Biochemist: Which surface of the target, 5'(3')-deoxyribonucleotidase, does this minibinder cover?

Target sequence: MRKILAVDVDEVVLSIWPRWLEWLNMVTNKDVEEHEVNMNYSLMEYFPEIDALDFWRQNYLYDTMIPRSDCLNALWDLKEHMDIGFVTYCKAGHFSSKCRFLKRYFPFVKFINATKEKGYTLCDYAIDDRNKHCNQYPNNVIVLKYLTPYTQDVELDREVIEVKNWKEIHRYLKGELYGRN

Starting binder: MSVTIDKENKIITVEGLEELTEEEIEELQEIYEAELKANGWESGRPQFVEILGDDFDLDPYFN

Computed backbone of the complex, before any changes:
């Protein structure tokens, strides 16, 4: 049986958090810097005059996005050895755009699970940047925590493997495929 | 294209991405929105957010 890899999308497959901040600055004519909204800050506190979540409701949000180049390289290699799927929470407004983006760059993936309950995804390995999501996976799943500057989350209540980029993910998973198989 | 709903676990699954036509992709928006409303997962404008509640808590910036 091929192993199953469940991959979070936002901030893991693409860099989108800085695009959200850029959009907020643009629509409010402000210049809030990324370091000013460090961990444990609500982005909405810096933009009280608008609904900051409107960024995520844009119908074509992902049409101009590109994946991280190391993610693209890693998943195109790993598809030869693993079944790959995406597990992502989606606002209704951007769903088709996100699916179009994922099809454009990763047409080989087996599924897109749009859910807030990521732990019900059947998988052997999972990648996510949020402790809250990492904690959802059963203990028999190996969780790779994608380190980001935006992790103001609950405490981890399970073992994870910390990764800084897709080169580390790729090396780890290739080692698992050769060492455990 | 296959779009399936697991209401118990609150998962909407899209399969067969490679076979999706541009027409089918454009239709995904309406399918997803209809299923979110039917299941009470609607994460839309503020008035729908009040009804669903948990959708803002799923956004990492509200925890």
């Amino acid at each position: 049986m091929r192993k199953i890899l469940a991959v979070d999308v936002d901030e893991v497959v693409l860099s989108i958090w800085p695009r959200w901040l850029e959009w907020l600055n643009m629509v409010t004519n402000k210049d809030v810097e990324e370091h000013e909204v460090n961990m444990n800050y609500s982005l909405m506190e810096y933009f009280p005059e608008i609904d900051a979540l409107d960024f995520w409701r844009q119908n074509y949000l992902y049409d101009t996005m590109i994946p991280r180049s190391d993610c693209l390289n890693a998943l195109w290699d790993l598809k030869e050895h693993m079944d790959i799927g995406f597990v992502t929470y989606c606002k209704a407004g951007h769903f088709s755009s996100k699916c179009r983006f994922l099809k454009r760059y990763f047409p080989f993936v087996k599924f897109i699970n749009a859910t807030k309950e990521k732990g019900y995804t059947l998988c052997d390995y999972a990648i996510d940047d949020r402790n809250k999501h990492c904690n959802q996976y059963p203990n028999n799943v190996i969780v790779l925590k994608y380190l980001t500057p935006y992790t103001q989350d609950v405490e981890l209540d399970r073992e994870v493997i910390e990764v800084k980029n897709w080169k580390e993910i790729h090396r780890y998973l290739k080692g698992e495929l050769y060492g455990r198989n | 294209m296959s779009v399936t709903i697991d209401k118990e676990n609150k998962i909407i699954t899209v399969e067969g991405l490679e076979e999706l036509t541009e027409e089918e992709i454009e239709e995904l928006q309406e399918i997803y929105e209809a299923e979110l409303k039917a299941n009470g997962w609607e994460s839309g404008r503020p008035q729908f957010v009040e009804i669903l509640g948990d959708d803002f808590d799923l956004d990492p910036y509200f925890n």

Structural biologist: Mainly an exposed strand, a neighboring helix and the loop leading into it. The binder's second strand pairs with target I112 and A114, while its first helix lies against target A92, F95 and R100. These structures and binding outcomes are all predictions, with no measurements behind them.

Biochemist: What does the first trial, E26R+L58Q, do to the binder?

Structural biologist: E26 forms a salt bridge with target R100, and L58 grazes a few target residues, including K132. The variant scores level with the parent sequence, which stays. R26 has no stable partner, Q58 still grazes K132, and binder Y61 leaves target W17 and W20. The salt bridge appears dispensable.

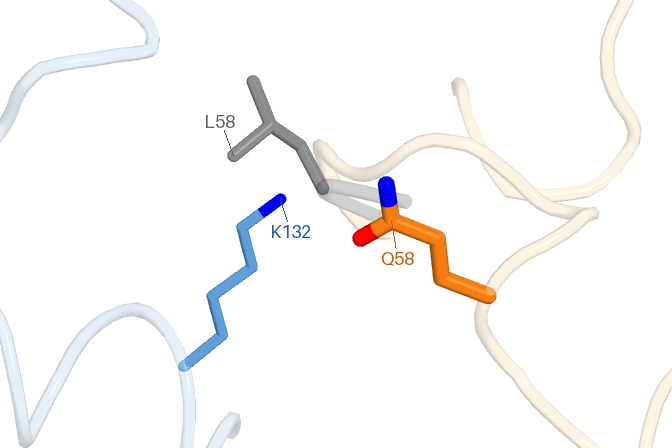
L58Q beside target K132, with the old side chain gray, the new one orange and the target blue. In every panel, a dashed line is a polar contact in that particular model; a bond that most other predictions lack is treated as absent in the text.

Biochemist: And Q29W+G44E?

Structural biologist: Q29 hydrogen-bonds to the target backbone at A92 and F95; G44 has no lasting contact. The pair ranks far worse and yields no reliable pose. Tryptophan may be too bulky for that polar niche, though losing a flexible glycine could also matter.

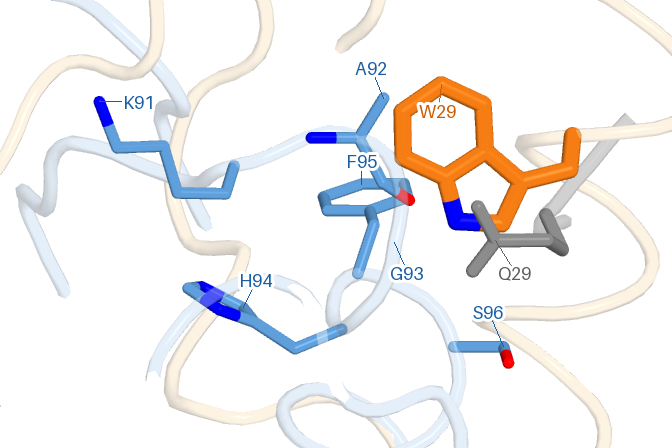
Q29W with target residues K91 through S96.

Biochemist: What about I12T+L20Y?

Structural biologist: I12 pairs backbones with target A114, and L20 rests against target K103. This scores far below the parent sequence, with uncertain placement. Threonine can make the same backbone bond, so altered side-chain packing at either position is a likelier cause.

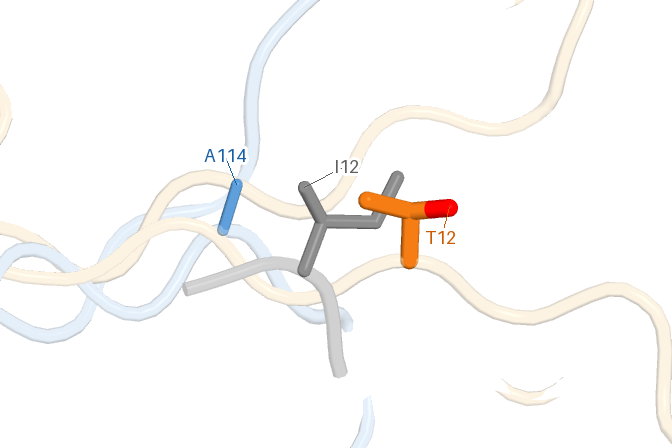
I12T beside target A114.

Biochemist: How does L17M+P60Y fare?

Structural biologist: L17 nestles among target L102, K103 and I112, while P60 brushes target R130. The mutations are computed to be unfavorable. Without a dependable pose, I can only suggest that flexible methionine fits the patch less well than branched leucine, or that proline helps shape its loop.

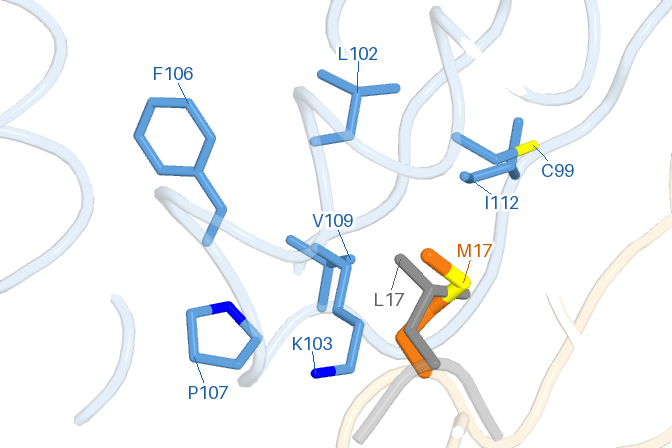
L17M among target residues including L102, K103 and I112.

Biochemist: And the neighbors, I25F+E26M?

Structural biologist: I25 lies against target S96 and R100, beside E26's salt bridge. The variant underperforms in silico, and its contacts are unresolved. Since the first trial tolerates losing that bridge, crowding by phenylalanine is plausible, though the two effects are not separated.

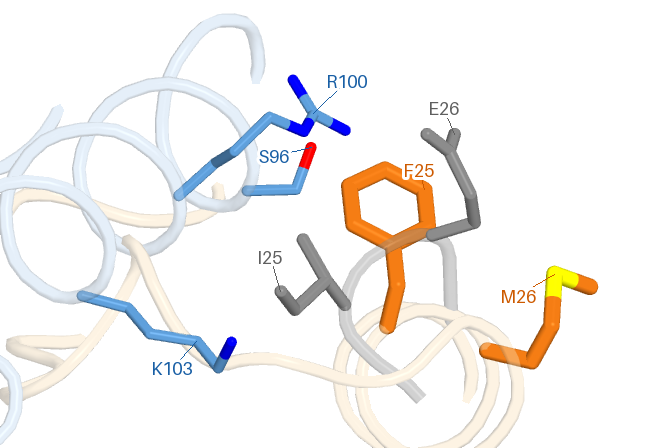
I25F+E26M with target S96, R100 and K103.

Biochemist: What happens with Q29R+G44E?

Structural biologist: Again Q29 starts bonded to target A92 and F95, with G44 free. The result is far inferior by the score, with no convincing placement. Arginine may also be too large here, but G44E accompanies both this and Q29W, and could explain both results.

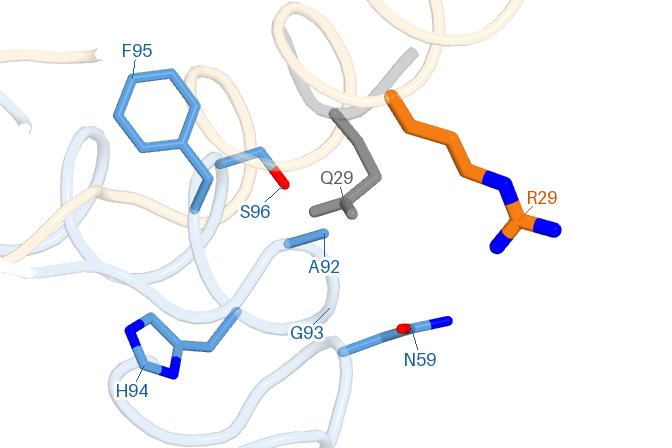
Q29R near target N59 and A92 through S96.

Biochemist: And L17A+D57L?

Structural biologist: L17 covers the target's L102 and I112 patch, whereas D57 only skims target K132. This ranks far worse, leaving no trustworthy pose. Alanine probably underfills the hydrophobic patch, and an exposed leucine at 57 may add a cost.

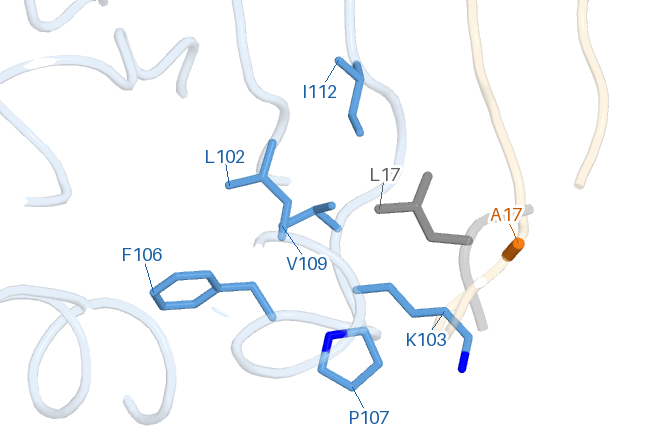
L17A among target residues including L102, F106 and I112.

Biochemist: What of E26K+R45Y?

Structural biologist: E26 pairs with target R100; R45 lightly contacts target D54 and R57. The variant scores below the parent sequence and cannot be placed confidently. Charge repulsion is a tempting explanation, but arginine is tolerated at 26, so the contacts leave the cause open.

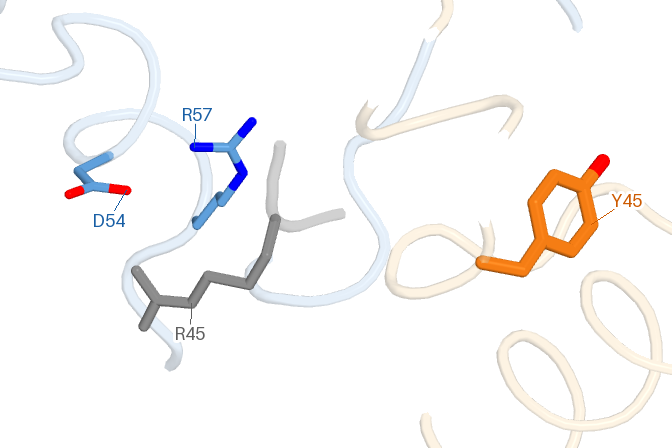
R45Y with target D54 and R57.

Biochemist: How about Q29E+N63F?

Structural biologist: Q29 bonds to the backbone of target A92 and F95, and N63 has no settled partner. This outperforms the parent sequence in silico and replaces it. The pose shifts: E29 hydrogen-bonds to the backbone of target G93, F95 and S96, and to the S96 side chain. F63 remains unengaged, and binder Y61 leaves target W20. A carboxylate suits the exposed backbone NH groups where a helix begins, which may explain the gain, although N63F comes with it.

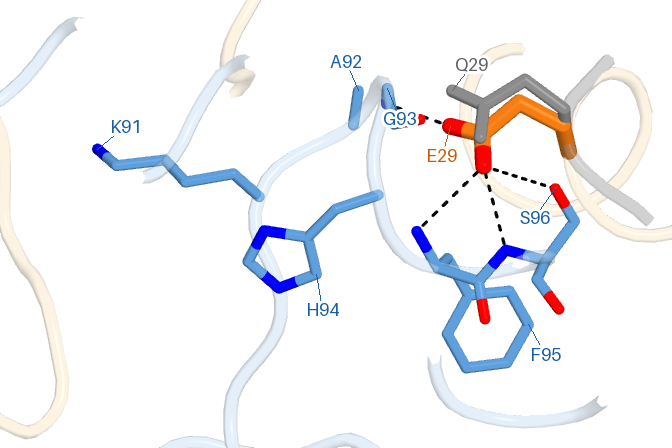
Q29E with target residues K91 through S96.

Biochemist: From that parent sequence, what does E29W+E42D do?

Structural biologist: E29 caps that target helix, while E42 makes no persistent contact. The pair is computed to be strongly unfavorable, with no credible pose. An indole ring cannot accept hydrogen bonds as a carboxylate does, so the cap is presumably lost.

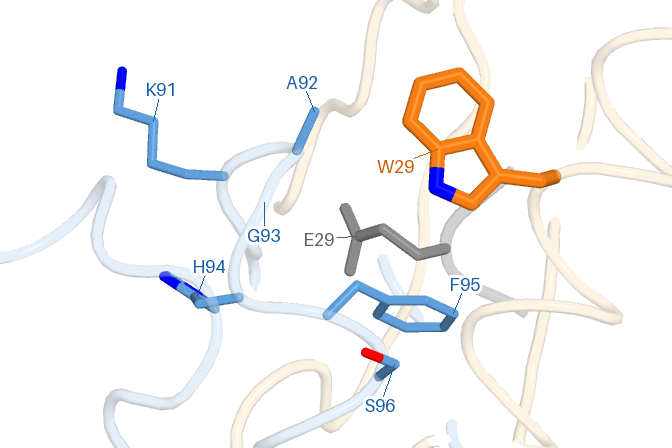
E29W with target residues K91 through S96.

Biochemist: And E15H+L28E?

Structural biologist: E15 leans on target F111, and L28 on target F95 and C99. This scores far below the parent sequence, and the new contacts are uncertain. Burying a charge at 28 is a likely penalty, though histidine may contribute.

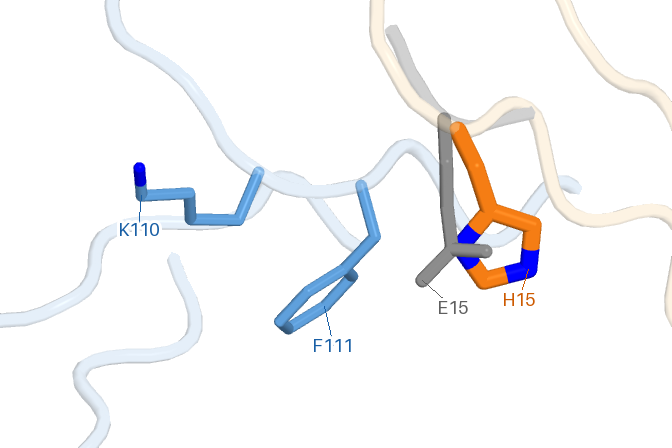
E15H beside target K110 and F111.

Biochemist: What about E29W+D57V?

Structural biologist: E29 holds target G93, F95 and S96; D57 now grazes target R130. The variant ranks far worse, again without reliable placement. Tryptophan at 29 fares poorly with each of its different companions, strengthening the case that it does not fit.

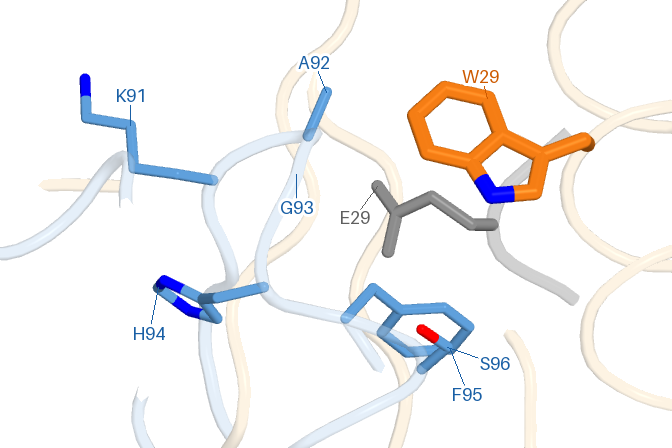
E29W near target residues including G93, F95 and S96.

Biochemist: And T13M+E26Y?

Structural biologist: T13 hydrogen-bonds to target N113, and E26 bridges to target R100. This underperforms heavily in silico, with the pose in doubt. Methionine lacks threonine's hydroxyl and strand-favoring branch, which could disturb the pairing; tyrosine's bulk is another candidate.

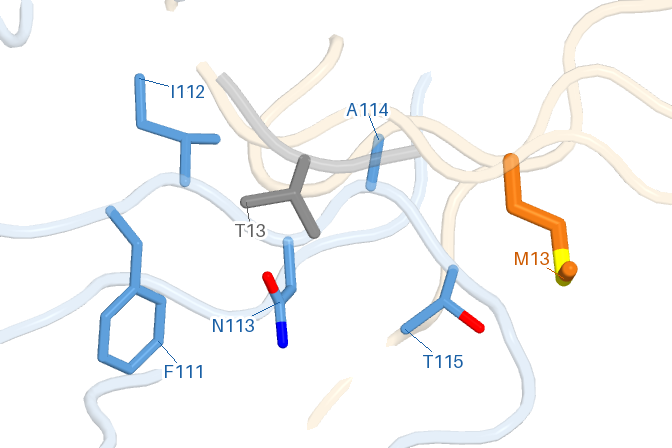
T13M beside target residues F111 through T115.

Biochemist: How does E29Q+D54Y compare?

Structural biologist: E29 supplies the helix cap, and D54 has no regular partner. The pair is inferior by the score. In a shifted pose, Q29 bonds to target A92, G93 and S96, Y54 makes a backbone hydrogen bond with target K116, and binder L17 loses target L102. That fits a preference for glutamate at 29, though D54Y may share responsibility.

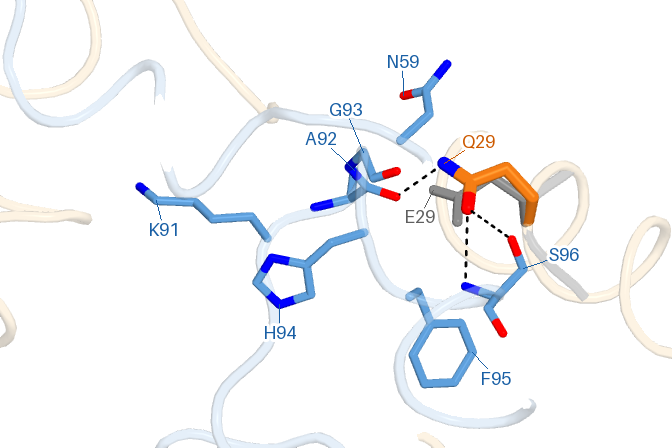
E29Q with target N59 and K91 through S96.

Biochemist: And D55K+Y61E?

Structural biologist: In this parent sequence, D55 brushes target Y89, K91 and K116, and Y61 has no firm contact. The variant scores above it and is carried forward. K55 merely skims target N40 and Y41, and E61 stays free, but the pose shifts. Binder P46 meets target W56, Q47 hydrogen-bonds to target D129, and E50 forms a salt bridge with target R130, while Y32 loses target A92. The benefit seems indirect, since neither new residue's own contacts explain it.

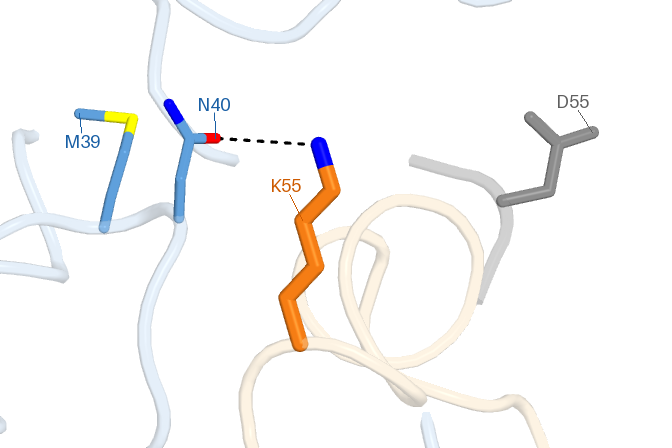
D55K near target M39 and N40.

Biochemist: Which design comes out best overall?

Structural biologist: The one carrying Q29E+D55K+Y61E+N63F. It ranks far better than the start, and its interface is predicted with confidence.

Final binder: MSVTIDKENKIITVEGLEELTEEEIEELEEIYEAELKANGWESGRPQFVEILGDKFDLDPEFF

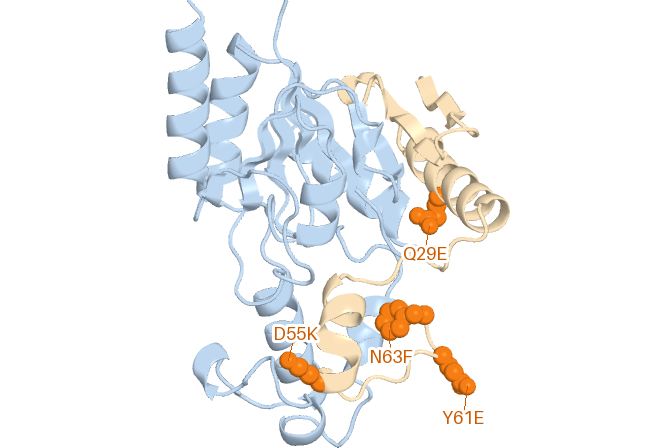
The final complex, with the target pale blue, the binder pale orange and side chains that differ from the start as orange spheres.

Biochemist: So what does this target want from a binder?

Structural biologist: The predictions favor glutamate at binder position 29, capping the target helix around G93, F95 and S96. They favor keeping branched hydrophobic residues at 17, 25 and 28 along that helix, and a strand that pairs with target I112 and A114, with threonine at 13 reaching target N113. In the final model, binder P46, Q47 and E50 extend the interface to target W56, D129 and R130, while the salt bridge from 26 looks optional.

Avoid bulky residues at 25 or 29, alanine or methionine at 17, and charge at 28. Because every trial pairs two mutations, each of these single-position preferences remains an inference.